# Design review: a minibinder for a Rikenellaceae regulator

The target was a predicted transcriptional regulator from Rikenellaceae, possibly one domain of it.

Target sequence: MNTKITELTRGEEEIMQILWRLGDAVVNDIIARTDEPHPKYTTVATFLKILENKGFVSHTAEGKSHRYFPLIGREEYARGVMSSMLSSYFDGSLAQLVSFFSRHENISAREMDEILEIMRNAKK

Starting binder: SPSPSERRFERFLRELARHALRVLRRIRRRRAAGEPEGPPEEEEEAEEIARAIGARAYRLLGEDPDAFEEEFEEALA

Backbone model:
Amino acid sequence: MNTKITELTRGEEEIMQILWRLGDAVVNDIIARTDEPHPKYTTVATFLKILENKGFVSHTAEGKSHRYFPLIGREEYARGVMSSMLSSYFDGSLAQLVSFFSRHENISAREMDEILEIMRNAKK
Amino acid sequence: SPSPSERRFERFLRELARHALRVLRRIRRRRAAGEPEGPPEEEEEAEEIARAIGARAYRLLGEDPDAFEEEFEEALA
Repeated sequence: MNTKITELTRGEEEIMQILWRLGDAVVNDIIARTDEPHPKYTTVATFLKILENKGFVSHTAEGKSHRYFPLIGREEYARGVMSSMLSSYFDGSLAQLVSFFSRHENISAREMDEILEIMRNAKK
Repeated sequence: SPSPSERRFERFLRELARHALRVLRRIRRRRAAGEPEGPPEEEEEAEEIARAIGARAYRLLGEDPDAFEEEFEEALA
């Protein structure tokens, strides 16, 4: 139920964002989607190995190389990170999150209802 | 194309980033006006939390988290 999604490093998450867009990819496909300067092949391959050990990706053989694909979807990951953030900053309390924004900005009752509805869906 | 659930969650992330940015702008505006809401360390913690929330929402949307901070700084210029 409360799946423990390990939050990825910035570099690891960048790889996952590319894979979620491509669906599956070999290392050179991933490199082509990064901003310049491009990472080295071995750097991306190392990130993919780490991601595989964390259960985020797997691969199939494609000639002499591997074709990687995600095991965890983008929405599933994002909901896990949001759950972790609520736990970290607000003791897992949606009410504390809303209170934080209410205290530091002038939120109307209508806006507060919207945040509560959105936050309830995020905890699912 | 994204499912209805994915669109709803993406909307949530965008709204969360927008509110985080408003928190940051309010804190900085009040500080500049000499009207802080409380002790400096409480404002610094709130600023850190708002920045983390906004940057993380941008990351989860597939945006550059530094772009969140750039939007904030640009709005103050």

All structures and binding changes here were predicted by a computational model, and none was measured.

## 1. S5K and L60P

The S5K/L60P mutant was strongly disfavored by the calculation, so the starting binder remained the working design. Binder S5 had hydrogen-bonded to target E75, while L60, in helix 2, nestled against target Y77, A78, V81 and M82. The mutant could not be placed reliably. Proline probably disrupted the helix, although neither mutation was tested alone.

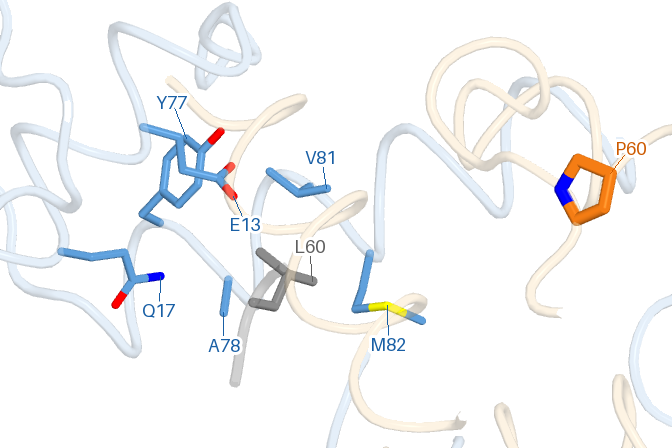
L60P overlaid on the earlier pose, with the old side chain gray, the new one orange, and target residues including Y77, A78, V81 and M82 blue. Dashes in these pictures mark polar contacts in a single prediction; the discussion ignores those that don't recur across predictions.

## 2. I27Q

I27Q made the design far less likely to bind, by the model, and was dropped. Binder I27, in helix 1, had only grazed target H104, which hardly explained why no convincing complex emerged. The isoleucine may have supported the binder's own core, where polar glutamine would fit poorly.

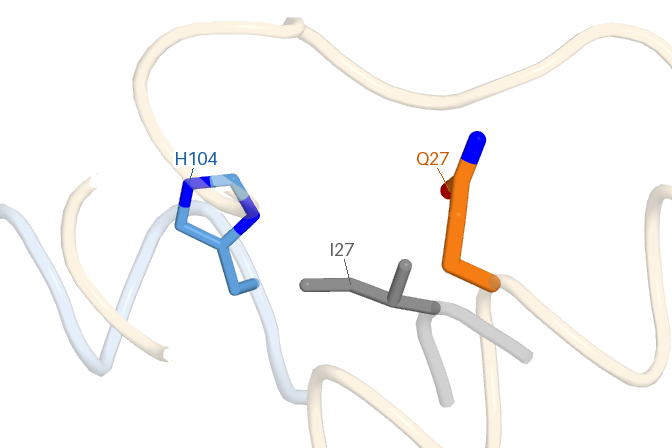
I27Q superimposed on the earlier pose, beside target H104.

## 3. I49V and I53Y

Together, I49V and I53Y were expected to hurt badly and were rejected. In helix 2, I49 had rested on target Y89 and F100, and I53 on target M85, F90 and F101. The mutant had no dependable binding orientation. Valine may have underfilled this hydrophobic patch, or tyrosine may have crowded it.

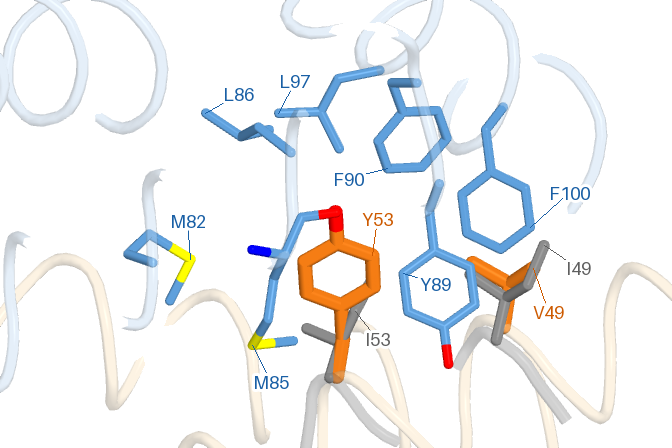
I53Y and I49V among target residues including M85, Y89, F90 and F100.

## 4. E37D and A52D

The calculation favored E37D with A52D, and both entered the working design. Binder A52 had leaned on target Y89; aspartate kept that contact and added a hydrogen bond to the tyrosine. Loop residue 37 went from brushing target R103 and H104 to having no consistent partner. The new bond was the likelier explanation, though the mutations were not separated.

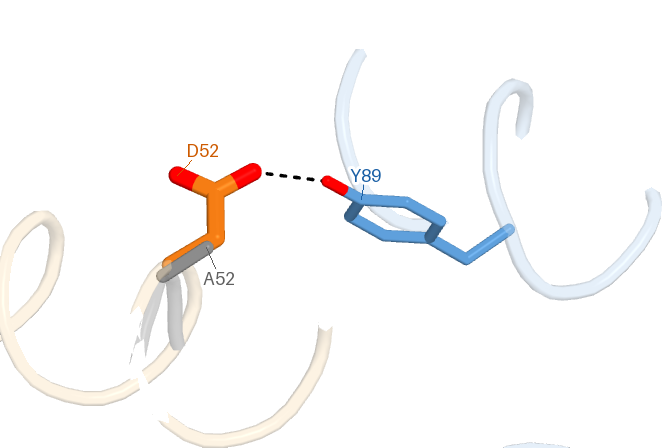
A52D beside target Y89.

## 5. F9Y

F9Y was expected to hurt, and phenylalanine stayed. Binder F9, in helix 1, had lain against target A78, R79 and M82. Tyrosine kept the first two and reached target E75 and A122, but lost M82. Accommodating the hydroxyl may have drawn the ring away from the nonpolar methionine.

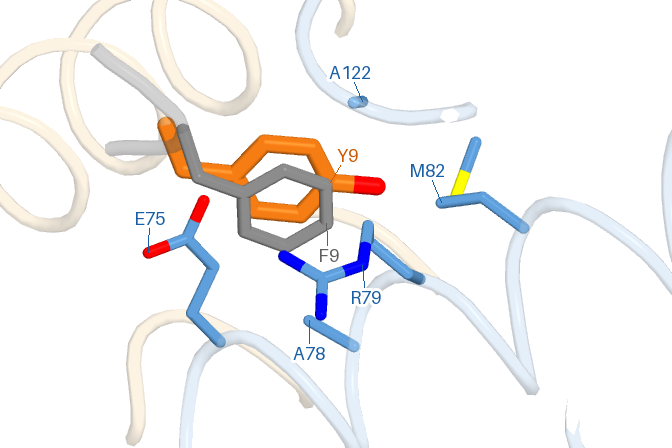
F9Y with target E75, A78, R79, M82 and A122.

## 6. A46W and D52G

With A46W and D52G, both in helix 2, the model rated binding much less likely, and neither was kept. Tryptophan retained alanine's contacts with target F100 and H104 and added R103, while glycine lost the hydrogen bond and most contact with target Y89. That loss, glycine's flexibility or tryptophan's bulk could each have contributed.

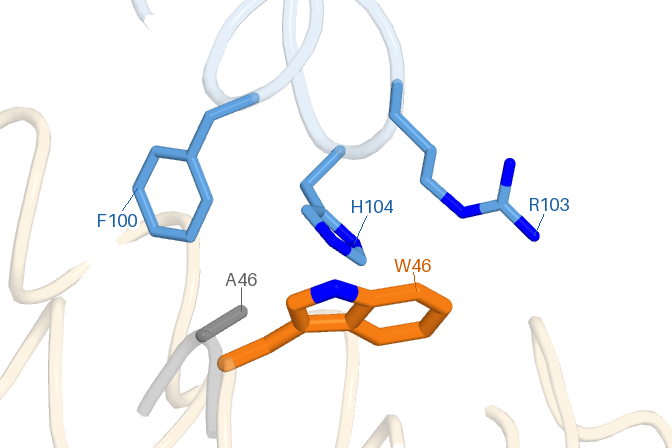
A46W against target F100, R103 and H104.

## 7. E6L

E6L was disfavored by the calculation and discarded. Binder E6, early in helix 1, had sat near the similarly charged target E75, and leucine replaced that apparent repulsion with packing. The contacts did not explain the result; perhaps this position suited a polar side chain.

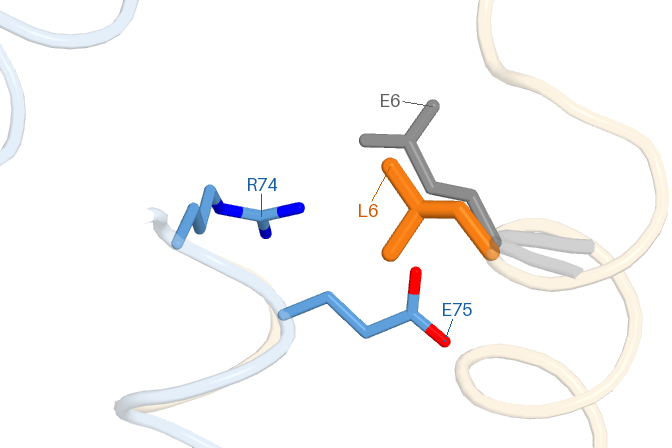
E6L near target R74 and E75, with the old binder overlaid on the new pose.

## 8. A20Y and G62T

The calculation heavily disfavored A20Y with G62T, leaving the working design unchanged. Binder A20 had only skimmed target F101, as loop residue G62 had target Q17. The mutant's placement was uncertain. Tyrosine may have overfilled a tight space beside helix 1, or threonine may have strained a turn that suited glycine.

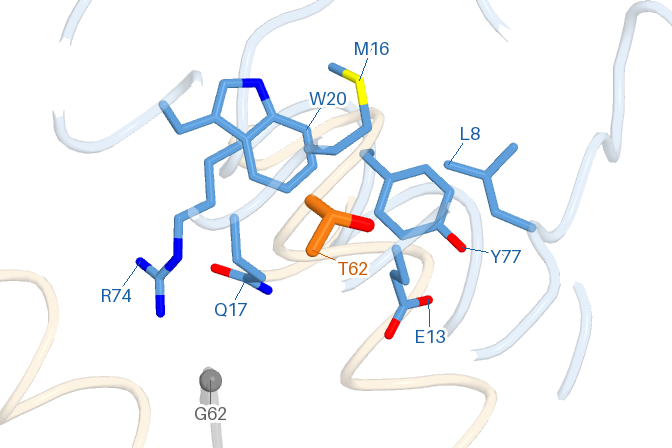
G62T overlaid on the earlier pose, with target residues including Q17, W20, R74 and Y77.

## 9. A50P and L61A

A50P and L61A were expected to hurt severely and were set aside. Binder A50 and L61 had made only glancing contact with target F100 and R74, respectively, yet the mutant gave no reliable complex. This suggested damage to the binder's fold, from proline within helix 2, lost leucine packing, or both.

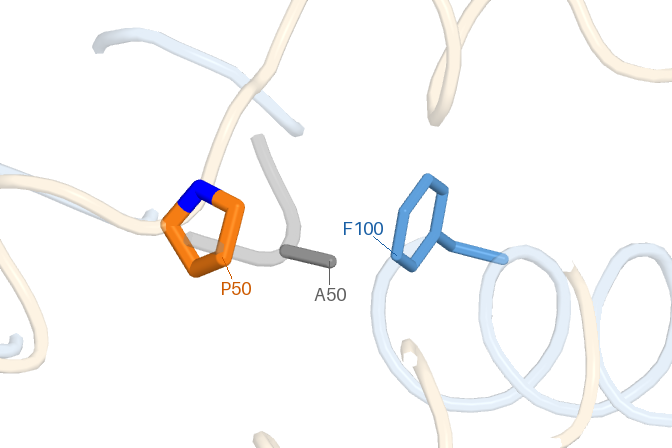
A50P superimposed on the earlier pose, near target F100.

## 10. E43L

By the model, the E43L mutant was more likely to bind, and it became the working design. Binder E43, in helix 2, had no persistent target contact, and leucine only brushed target H104. So small a contact explained little. Removing a charge or steadying the helix may have mattered more.

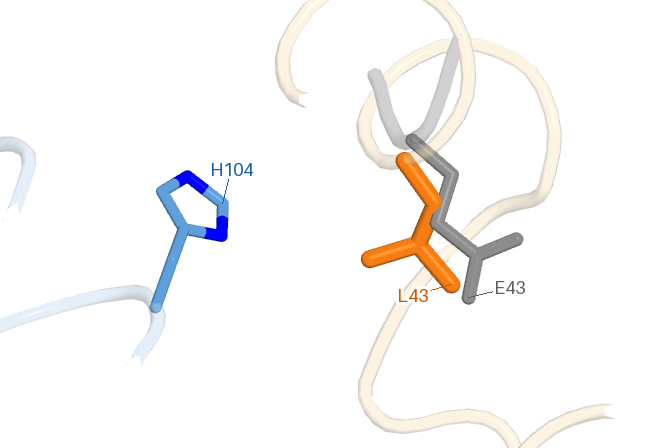
E43L beside target H104.

## 11. E10R and L43M

E10R with L43M left predicted binding about the same, and the pair was not adopted. Reversing the charge at binder position 10 removed its salt bridge to target R74, while methionine touched target H104 as lightly as leucine had. The bridge appeared dispensable, unless the two mutations offset each other.

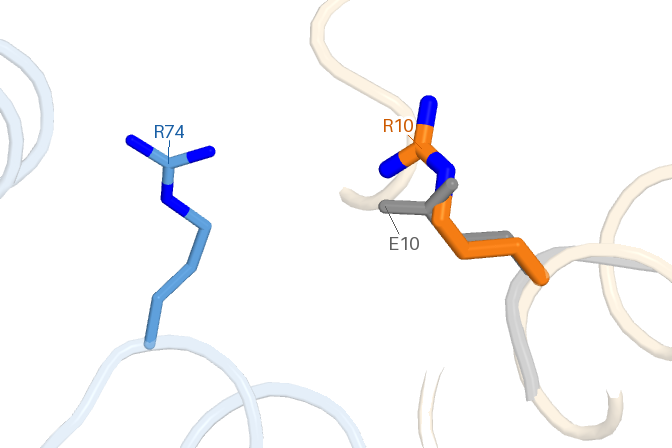
Binder mutation E10R near target R74.

## 12. E15L and D52E

The E15L/D52E mutant was disfavored by the calculation and was not carried forward. Binder E15 had rested against target I118, whereas leucine only grazed target E114, I115 and I118. At binder position 52, glutamate still contacted target Y89 but lost the hydrogen bond. Its extra methylene may have misplaced the carboxylate, though this pair alone could not establish the cause.

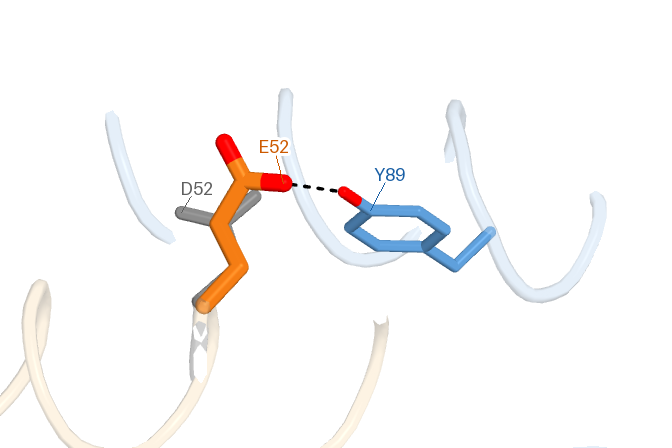
D52E next to target Y89.

## 13. H19L and A20L

H19L and A20L, in helix 1, made binding far less likely in the model, and both were dropped. Leucine at 19 kept histidine's contacts with target F101 and I115 but lost the packing and hydrogen bond with target E105. Leucine at 20 pressed more closely on F101 than alanine had. The missing polar bond, crowding at 20, or both may have been responsible.

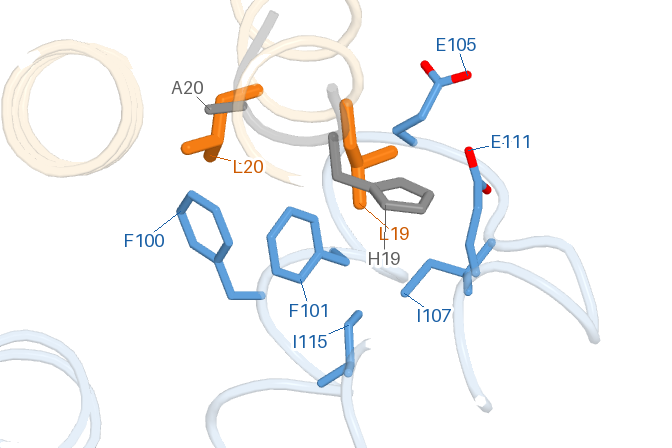
H19L and A20L with target residues including F101, E105 and I115.

## 14. G62N

G62N was expected to hurt, so glycine remained. Binder G62 had only fleeting contact with target R74. Asparagine settled against target Q17, while binder R8 lost its contacts with target N121. As with the earlier threonine, a side chain here may have disturbed a loop shape that glycine adopted easily.

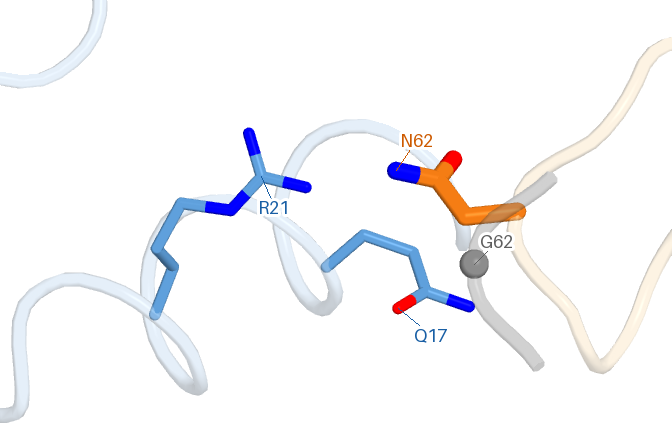
G62N near target Q17 and R21.

## 15. E6D and F12R

E6D with F12R was expected to help, and both joined the working design. Binder D6 stayed near the negative charge of target E75 but no longer packed against it. Binder F12 had contacted target M82, I118, M119 and A122; arginine instead lay along target E117 and I118 and formed a salt bridge to E114.

Binder R11 also gained a bridge to E114, while S5 and R8 lost hydrogen bonds to the target. Better charge matching was one possible explanation, but neither mutation was isolated.

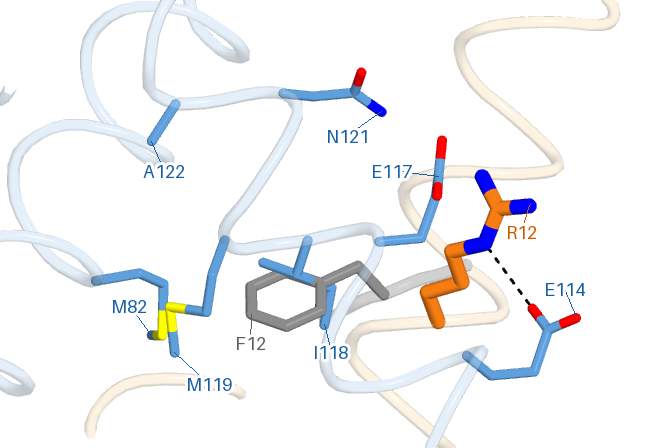
F12R with target residues including M82, E114, E117 and I118.

## 16. R12L

The calculation neither favored nor disfavored R12L, and arginine was retained. Leucine gave up the salt bridge but lay against target E114, E117 and I118, and binder R8 gained a bridge to E117. A positive charge at 12 therefore seemed unnecessary. The preceding gain might instead have come from removing the aromatic ring, or from E6D.

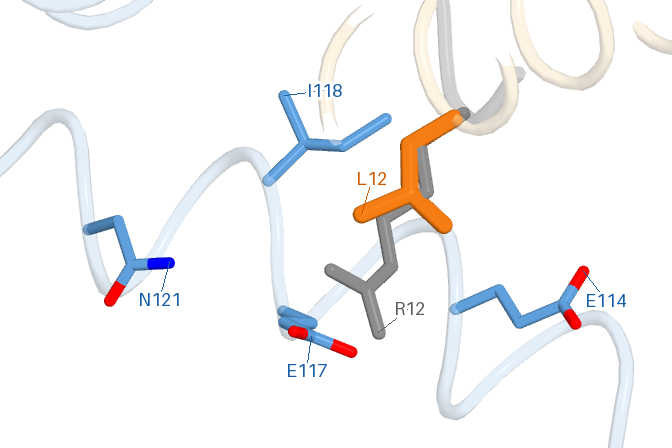
R12L with target E114, E117, I118 and N121.

## 17. E15L

E15L alone was expected to make little difference and was not kept. Binder E15 had no stable target partner in the working design. Leucine reached target E111, E114 and I115, but binder H19 and R22 lost their contacts with E111, perhaps cancelling any benefit. This pointed to D52E as the liability in mutant 12, although the background had since changed.

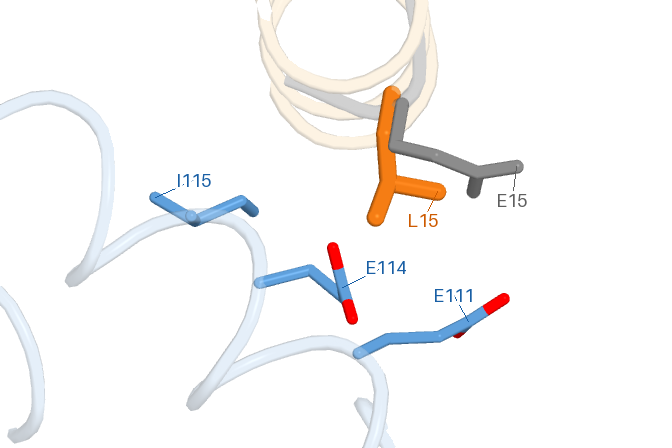
E15L beside target E111, E114 and I115.

## The resulting design

Mutant 15 was the best overall, carrying E6D, F12R, E37D, E43L and A52D. The calculation strongly favored it over the starting binder, and its interface was predicted with confidence.

Final binder: SPSPSDRRFERRLRELARHALRVLRRIRRRRAAGEPDGPPEELEEAEEIARDIGARAYRLLGEDPDAFEEEFEEALA

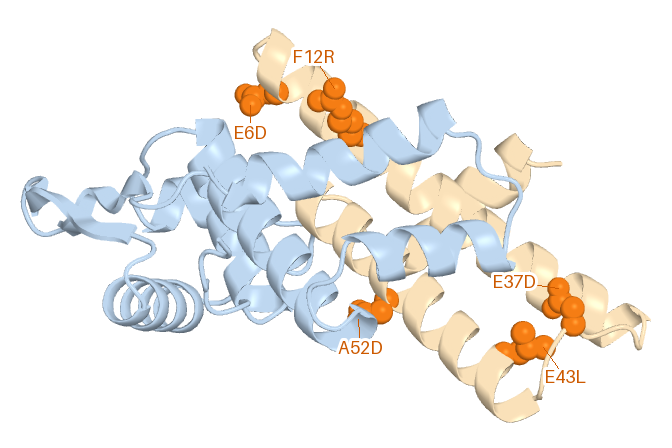
The whole final complex, with the target pale blue, the binder pale orange and side chains that differ from the start as orange spheres.

## What this target wants from a binder

The predictions favored two intact helices presenting a hydrophobic face. Binder L16, V23, A46, I49 and I53 covered the target surface around M82, M85, Y89, F90, F100 and F101, while F9 and L60 gathered around target A78. Phenylalanine was preferred to tyrosine at 9.

The favored designs edged this face with polar partners: binder H19 hydrogen-bonded to target E105, and a short carboxylate at 52 to target Y89, although the evidence for both came from paired mutations. Binder R22, R56, R59 and D64 formed salt bridges but were never varied. Position 12 accepted arginine or leucine, position 15 tolerated glutamate or leucine, and position 43 preferred leucine to glutamate.

The predictions argued against glutamine at binder position 27, leucine at 6 and replacing glycine at 62. Paired mutations also warned against helical prolines and added bulk at 20, 46 or 53. Extra contacts alone did not ensure better predicted binding, and residues that hardly met the target could still matter, probably by holding the binder in shape.